Side-chain swaps in an antibody Fv modelled against a Zobellviridae coil-containing protein

The target, a coil-containing protein from an unclassified member of the Zobellviridae, or possibly one domain of it: MATSKITMAHAQGISGYDANGVRFGVFHGQIVDLKKTPSGCNIILETGEKISMDMCFNRLGKILKDTRGQ

The starting antibody Fv: VH: EVQLVESGGGLVQPGGSLRLSCSASGFTFSKYEMHWVRQVPGKGLVWISFTNNKQTDTAYADSVRGRFIISRDNAKNTLYLEMNNLRGEDTAVYYCARIGRTSGDWGQGTLVTVSS VL: DIQLTQSPDSLAVSLGERATINCKSSQSLYLEWLGRNRLNWYQQRPGQPPRLLIHWASTRASGVPDRFSGSGFGTDFTLTITSLQAEDVAIYYCQQDDDGIITFGQGTKLEIK

A model of the two together, with the target as the first chain:
């Protein structure tokens, strides 16, 4: 059972694994929204692509807020 | 340079059908969600539809839902709008657009006139 | 549904002077986790497609002169055009997107007095 996680979070961006266990890495500039879903949240990219996370919305939102502010 | 070129507009009678095409170049079309927006001459911009990059998520404005069908062919870098059961209020310039939070690329538009 | 209401519907301003256009959203457009307001401004000159002027409420798009500026927070936003020039005659729209669903304001027509 895949569990999403953020493995690196810093001023340029974040990386980790999505809800399907697929590795991802994105710059903060690519991220344009975070949307709550029944199973967690989606990271929304400028292209309209979504990274599905089974991680708590408030937890991921705090990671984005804290690392984007660095 | 991003280029979007619409075609397929013209004169059509009420109740008729028309298919619009939008040829895209200058970016990786298959990565981006795409939109149709229309504008009645002399009036404002009205969003009508989008489709995501893989055509697994689509949405329509209420005024066109059930009558218009957005689709795309990523191999041909082409966005489509199938318009059915056309009405006078569908008369407008139709724009193909790549719209995001930080991007806004538009074609020149194609005129659709629905008249008896 | 998010509604955007612009004011005024039209205005006439002398060359070289300042124009101010307001946009009010029915819901907050502030994204706390990103520290940004998801509100854009477009210019549409007669006979042309829309041109993106401002994104994230206050960031000028590439190639846009610095006489165009955007400001605001949450539900209230302003486009300011200083040193007005003849080529600024256009209709201006505010715009937001939410899950691919896009809303435009009704437009503000700017003319030279």
């Amino acid at each position: 059972m895949a569990t999403s996680k953020i493995t690196m979070a810093h001023a340029q961006g974040i990386s980790g694994y999505d809800a399907n266990g697929v590795r991802f890495g994105v710059f903060h500039g690519q991220i344009v929204d975070l949307k709550k879903t029944p199973s967690g949240c989606n990271i929304i990219l400028e292209t309209g692509e979504k990274i599905s996370m089974d991680m708590c919305f408030n937890r991921l939102g705090k990671i984005l807020k804290d690392t984007r502010g660095q | 340079e991003v280029q979007l070129v619409e075609s397929g507009g013209g004169l059509v009678q009420p109740g008729g059908s028309l298919r619009l095409s939008c040829s895209a170049s200058g970016f990786t079309f298959s990565k981006y969600e795409m939109h149709w927006v229309r504008q009645v001459p002399g009036k404002g911009l009205v969003w009508i539809s989008f489709t995501n990059n893989k055509q697994t998520d689509t949405a329509y404005a209420d005024s066109v839902r059930g009558r218009f069908i957005i689709s795309r062919d990523n191999a041909k870098n082409t966005l489509y709008l199938e318009m059915n059961n056309l009405r006078g209020e569908d008369t407008a310039v139709y724009y193909c657009a790549r719209i995001g939070r930080t991007s806004g690329d538009w074609g020149q538009g194609t005129l659709v006139t629905v008249s008896s | 549904d998010i509604q955007l209401t612009q004011s005024p519907d039209s205005l006439a301003v002398s060359l070289g002077e300042r124009a101010t256009i307001n946009c009010k959203s029915s819901q907050s457009l502030y994204l706390e986790w990103l520290g940004r307001n998801r509100l854009n401004w477009y210019q549409q000159r007669p006979g042309q497609p829309p041109r993106l002027l401002i994104h994230w409420a206050s960031t000028r798009a590439s190639g846009v002169p610095d006489r165009f500026s955007g400001s605001g927070f949450g539900t209230d936003f302003t486009l300011t055009i200083t040193s007005l020039q003849a080529e600024d005659v256009a209709i201006y729209y505010c715009q937001q997107d939410d899950d691919g669903i896009i809303t435009f304001g009704q437009g503000t027509k700017l003319e030279i007095k």

Heavy- and light-chain residues carry the prefixes H: and L:, and unprefixed residues belong to the target. Numbering is sequential along each chain rather than by an antibody scheme. All structures and binding outcomes here are computed predictions, not measurements.

The site combines strands, a loop and a helical flank. In the starting design, CDR-H3 reaches strand residues Val32 and Asp33 and loop residue Glu46, while CDR-H1 lies along Thr47 and Gly48. CDR-L1 spans from Asp33 and Leu34 to the helical Leu64, Lys65 and Arg68. L:Asp98 forms a salt bridge with Lys35, as does H:Asp57 with Lys50. Each step alters the running best, initially this design, and is compared with it.

1. L:Trp56Phe replaces a CDR-L2 tryptophan that rests against Val32. By the model, the variant is less likely to bind and is set aside. Phenylalanine only grazes Val32, suggesting that the smaller ring lacks the necessary reach. A new salt bridge between L:Asp99 and Lys50 does not make up the difference.

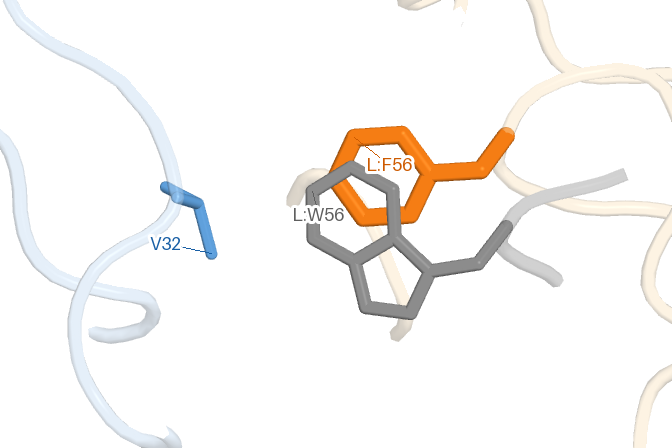
L:Trp56Phe beside Val32, with the old side chain gray, the new one orange and target residues blue. Here and below, any dashes link polar atoms that lie close in one sampled model; the text follows the consensus of the predictions, so the two can differ.

2. L:Leu34Val shortens a CDR-L1 side chain lying against Arg68. Predicted binding becomes far less likely. The complex cannot be placed reliably, so the new contacts are unknown. Valine remains nonpolar, which hints that size or shape matters here as well as hydrophobicity.

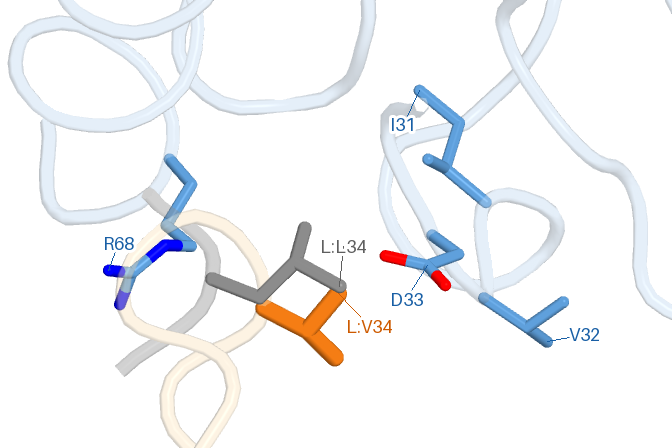
L:Leu34Val with Ile31, Val32, Asp33 and Arg68.

3. H:Lys31Arg + H:Tyr32Met changes neighbours in CDR-H1, where the lysine brushes Thr47 and Glu49 and the tyrosine leans on Thr47. The model finds the pair far less likely to bind, and gives no dependable arrangement. Losing the flat ring against Thr47 is a plausible cause, but the swaps are not separated.

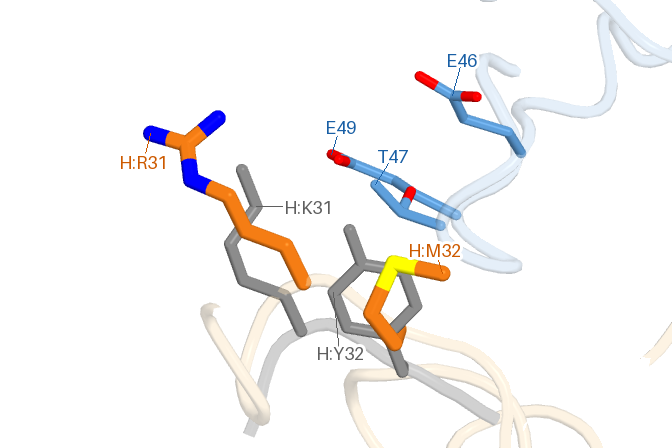
H:Lys31Arg + H:Tyr32Met near Glu46, Thr47 and Glu49.

4. L:Leu34Asp puts a negative charge in place of the leucine touching Arg68. This variant is far less likely to bind, by the model, and its position on the target is uncertain. Aspartate could in principle pair with arginine, but it removes nonpolar bulk and may approach the similarly charged Asp33.

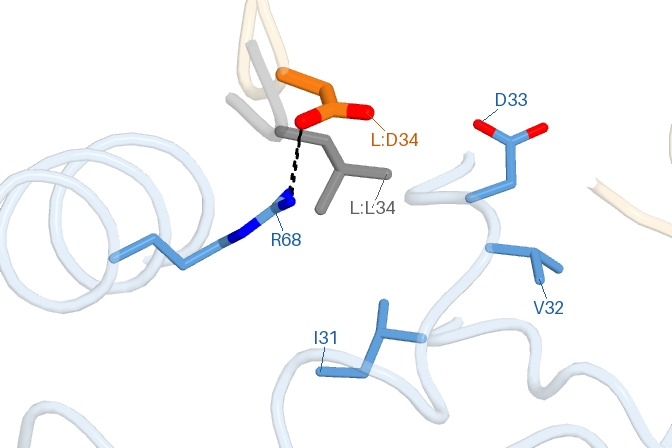
L:Leu34Asp with Ile31, Val32, Asp33 and Arg68.

5. H:Ser103Lys + L:Arg36Trp replaces a CDR-H3 serine that hydrogen-bonds to Glu46 through both backbone and side chain, and a CDR-L1 arginine close to the like-charged Arg68. Binding is less likely in the model. With no trustworthy pose, neither swap can be blamed, and any relief of charge repulsion brings no net benefit.

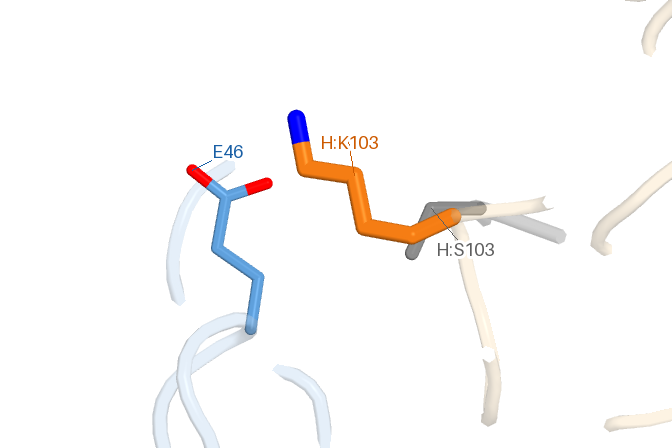
The H:Ser103Lys swap beside Glu46.

6. H:Glu33Thr + L:Asp99Trp alters a CDR-H1 glutamate that lies against Gly48 and shares a backbone hydrogen bond with Thr47, and a CDR-L3 aspartate in marginal contact with Lys35. The predicted likelihood of binding falls steeply, and the binding geometry is unresolved. Threonine's branching might disturb the backbone pairing, or tryptophan might crowd the surface near Lys35.

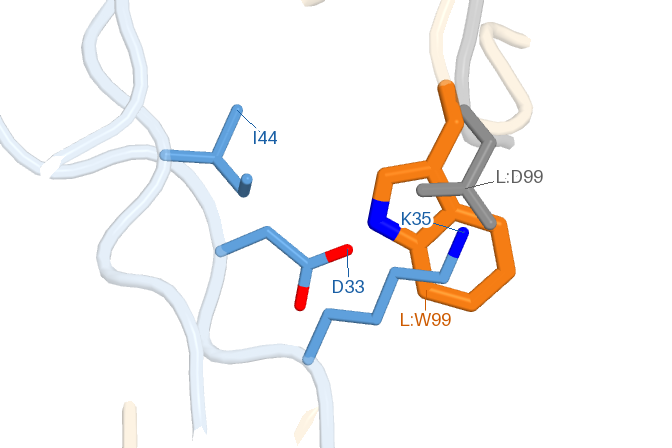
The L:Asp99Trp swap with Asp33, Lys35 and Ile44.

7. H:Arg101Lys exchanges a well-connected CDR-H3 residue. The arginine lies across Val32 and Asp33, hydrogen-bonds to the Val32 backbone, forms a salt bridge with Asp33 and bonds to Glu46 through its own backbone. The model rates the variant less likely to bind and cannot dock it with confidence. Lysine keeps the charge, so the loss probably reflects arginine's flat guanidinium group, which can serve several partners at once.

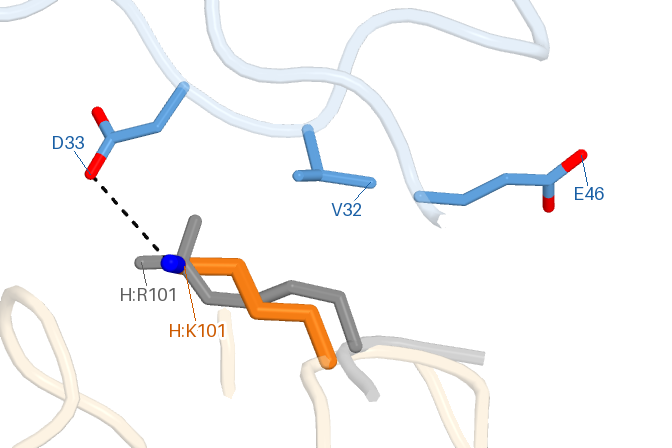
H:Arg101Lys with Val32, Asp33 and Glu46.

8. H:Ser103Arg replaces the serine hydrogen-bonded to Glu46. By the model, binding is about as likely as before, and the running best stands. Arginine forms a salt bridge with Glu46, apparently an even trade for the serine's bonds. A long, positive side chain is therefore tolerable here, which casts some suspicion on L:Arg36Trp in step 5.

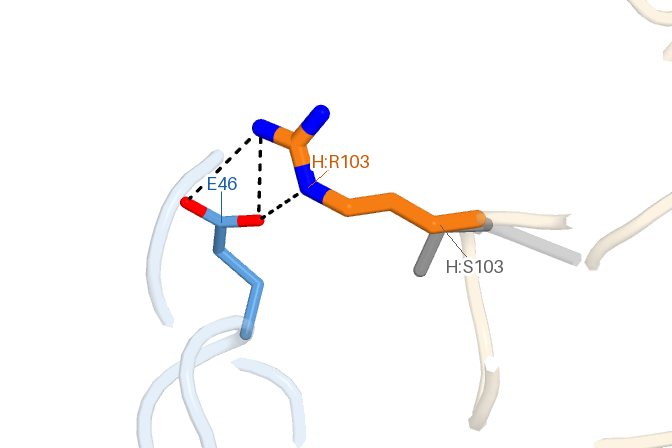
H:Ser103Arg beside Glu46.

9. L:Leu34Gln substitutes a neutral, polar side chain for the leucine against Arg68. The result is less likely to bind, according to the model, though the drop is smaller than with valine or aspartate. No reliable pose emerges. Glutamine's length may preserve some reach, while its amide replaces nonpolar surface poorly.

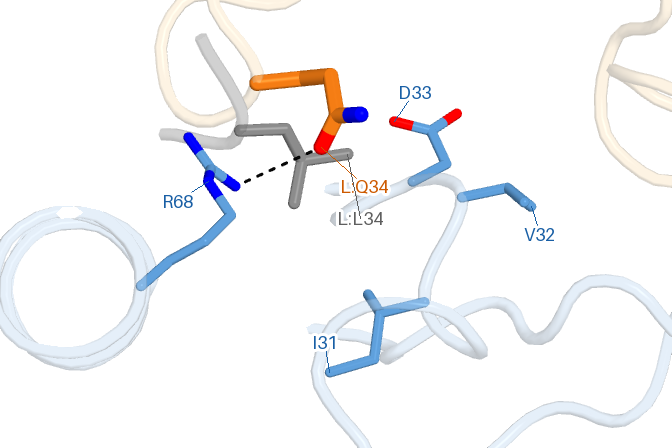
L:Leu34Gln with Ile31, Val32, Asp33 and Arg68.

10. L:Asp99Arg reverses the charge of the CDR-L3 residue at the fringe of Lys35. The model makes binding less likely. Arginine also only skims Lys35, and L:Leu31 loses its contact with Asp33. A positive charge near the lysine may be unfavorable, although the contacts do not establish this.

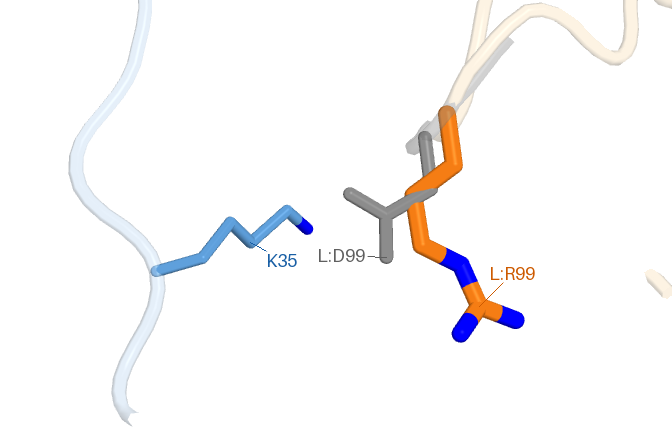
L:Asp99Arg beside Lys35.

11. L:Leu31Glu introduces an acid where a CDR-L1 leucine sits against Asp33. The variant is predicted to be far less likely to bind, and its placement is unclear. Repulsion from Asp33, together with the loss of nonpolar contact, is a reasonable explanation.

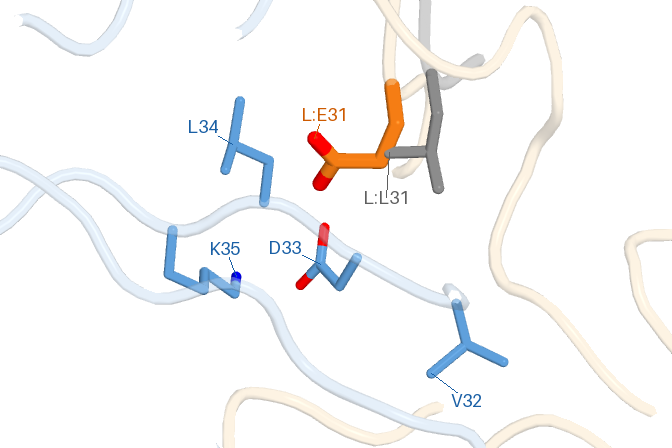
L:Leu31Glu with Val32, Asp33, Leu34 and Lys35.

12. L:Ile102Val trims a CDR-L3 residue that has no consistent contact with the target. By the model, this design is more likely to bind, and it becomes the running best. Valine makes no steady contact either, but L:Trp33 gains one with Val32. The effect is presumably indirect, perhaps a shift in how the loops settle.

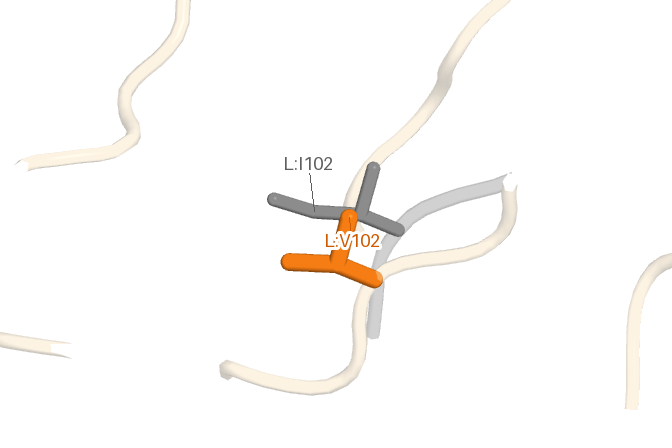
L:Ile102Val, with no target residue near enough to be drawn.

13. H:Glu33Leu + H:Thr102Met replaces the glutamate along Thr47 and Gly48, and a CDR-H3 threonine whose backbone and side chain hydrogen-bond to Glu46. The pair is more likely to bind in the model, and both swaps are carried forward. Leucine keeps the backbone bond to Thr47 and the contact with Gly48, while methionine nestles against Glu46. Elsewhere, L:Trp33 gains contact with Lys65 and H:Asn53 loses contact with Glu49. Removing a negative charge near the acidic Glu46 and Glu49 may help, as may the added nonpolar surface, but neither swap can take the credit alone.

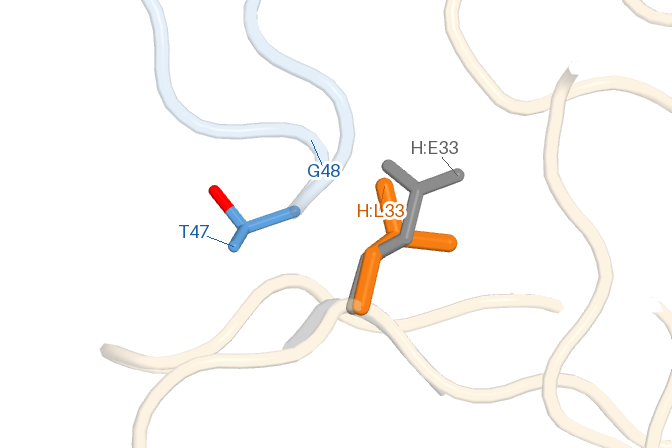
The H:Glu33Leu swap with Thr47 and Gly48.

14. L:Trp33Gln removes a CDR-L1 ring that now lies against Leu34, Gly61 and Lys65. The predicted likelihood of binding is essentially unchanged, and tryptophan stays. Glutamine touches Phe57 and Gly61 and bonds to Arg68 through its backbone, while L:Leu34 gains contact with Ile31. The loop seems able to exchange one set of contacts for another.

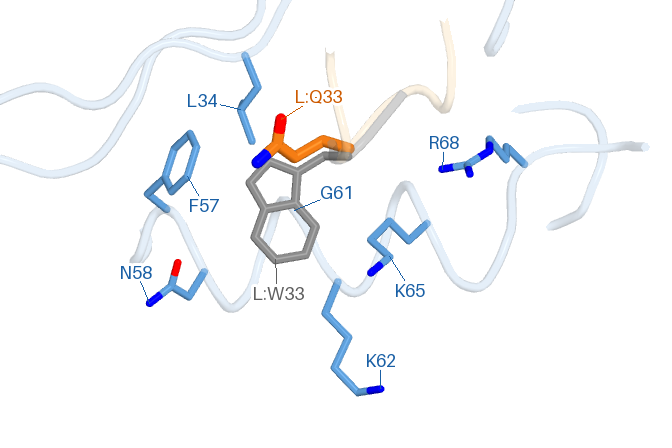
L:Trp33Gln with Leu34, Phe57, Gly61, Lys65, Arg68 and their neighbours.

15. L:Leu34His + L:Arg38Ala changes the leucine, whose backbone now hydrogen-bonds to Arg68, and a CDR-L1 arginine that lightly touches Asp33. The model judges binding far less likely and settles on no clear pose. Histidine's polarity would fit the earlier losses at this position, but removing a positive charge near Asp33 could equally be responsible.

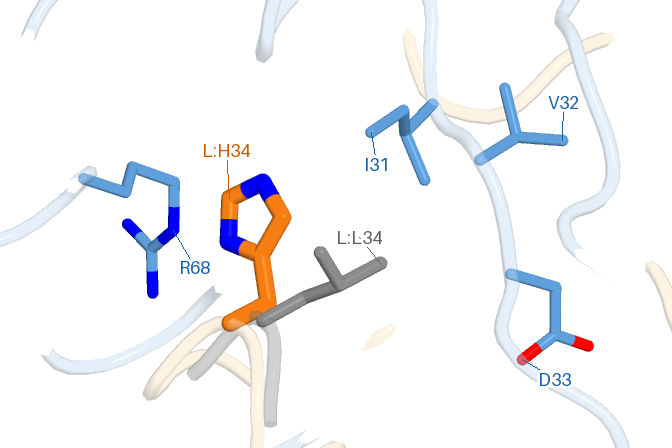
The L:Leu34His swap with Ile31, Val32, Asp33 and Arg68.

16. H:Lys31Asn + L:Asp98Tyr replaces the lysine at the edge of Thr47 and Glu49, and the CDR-L3 aspartate that forms a salt bridge with Lys35 while lying near the like-charged Asp33. This combination is far less likely to bind, by the model, and its contacts cannot be read reliably. Tyrosine cannot keep the salt bridge, a plausible cost, although the lysine swap may contribute.

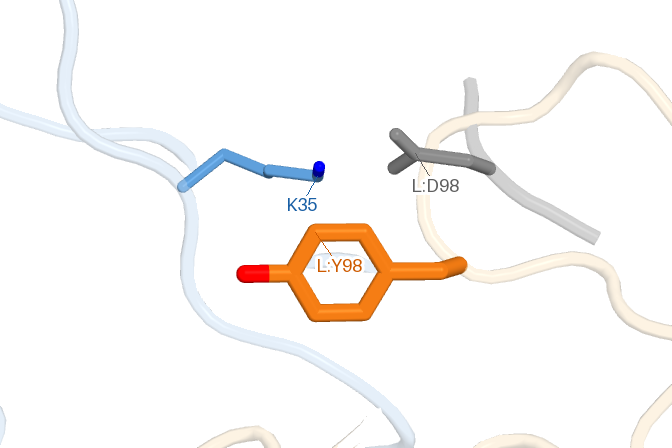
L:Asp98Tyr beside Lys35, with the variant overlaid on the earlier design's pose.

17. L:Leu31Ile rearranges the branching of the side chain against Asp33. The model finds binding about equally likely, so leucine is retained. Isoleucine only brushes Val32 and Asp33, and L:Trp33 loses contact with Lys65. Taken with step 11, this suggests that nonpolar character matters more here than exact shape.

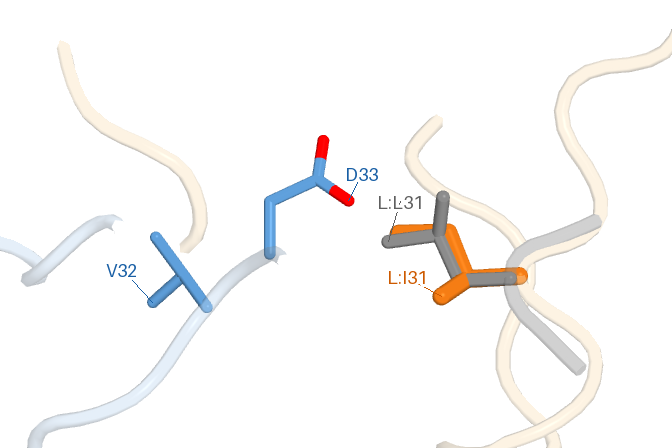
L:Leu31Ile with Val32 and Asp33.

18. L:Leu34Phe places an aromatic ring on the residue whose backbone bonds to Arg68. By the model, the variant is more likely to bind, and it becomes the running best. Phenylalanine spreads across the target's Ile31, Val32, Asp33 and Leu34, while L:Trp33 gives up its contact with Leu34. A large nonpolar ring probably covers this mostly hydrophobic stretch better than leucine, consistent with the losses for smaller or more polar replacements.

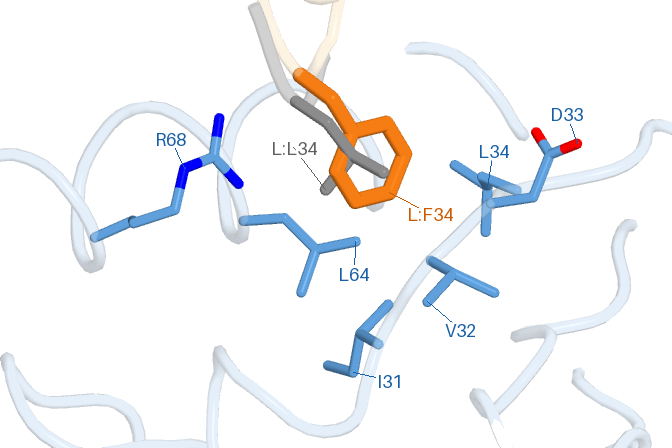
L:Leu34Phe with Ile31, Val32, Asp33, Leu34, Leu64 and Arg68.

The best design overall carries H:Glu33Leu + H:Thr102Met + L:Leu34Phe + L:Ile102Val. By the model, it is far more likely to bind than the start, and its interface is predicted with confidence.

Its sequence: VH: EVQLVESGGGLVQPGGSLRLSCSASGFTFSKYLMHWVRQVPGKGLVWISFTNNKQTDTAYADSVRGRFIISRDNAKNTLYLEMNNLRGEDTAVYYCARIGRMSGDWGQGTLVTVSS VL: DIQLTQSPDSLAVSLGERATINCKSSQSLYLEWFGRNRLNWYQQRPGQPPRLLIHWASTRASGVPDRFSGSGFGTDFTLTITSLQAEDVAIYYCQQDDDGIVTFGQGTKLEIK

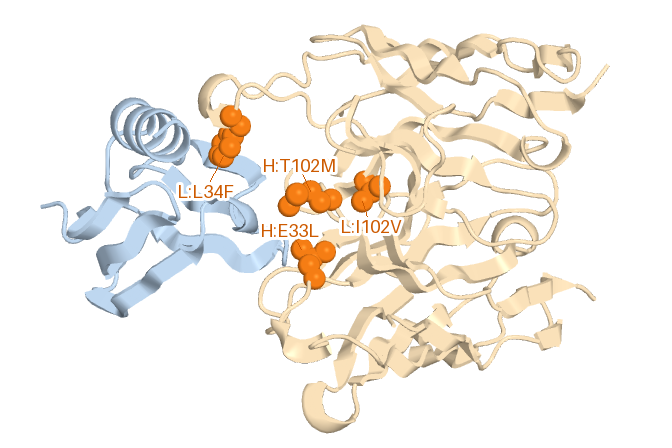
The whole final complex, with the target pale blue, the binder pale orange and the side chains that differ from the start as orange spheres.

The predictions favor a binder that covers Ile31 to Leu34 with nonpolar side chains: phenylalanine at L:34, leucine or isoleucine at L:31, and the full tryptophan ring at L:56. Within that stretch, Val32 and Asp33 are better served by arginine than lysine at H:101. L:Trp33 ends up along the helix, against Phe57, Asn58, Gly61, Lys62 and Lys65, with its backbone bonded to Arg68, although glutamine does about as well before the phenylalanine arrives.

Around Glu46 to Gly48, the favored design uses backbone hydrogen bonds from H:33 and H:101 to H:103. Leucine at H:33 and methionine at H:102 are supported as a pair, and H:103 accepts serine or arginine. Away from direct contact, valine is preferred to isoleucine at L:102. H:Tyr32 on Thr47 and the salt bridges from L:Asp98 to Lys35 and H:Asp57 to Lys50 persist and seem worth keeping, though none is tested alone.

The predictions disfavor small or polar residues at L:34, an acid at L:31 beside Asp33, and a positive charge at L:99 near Lys35.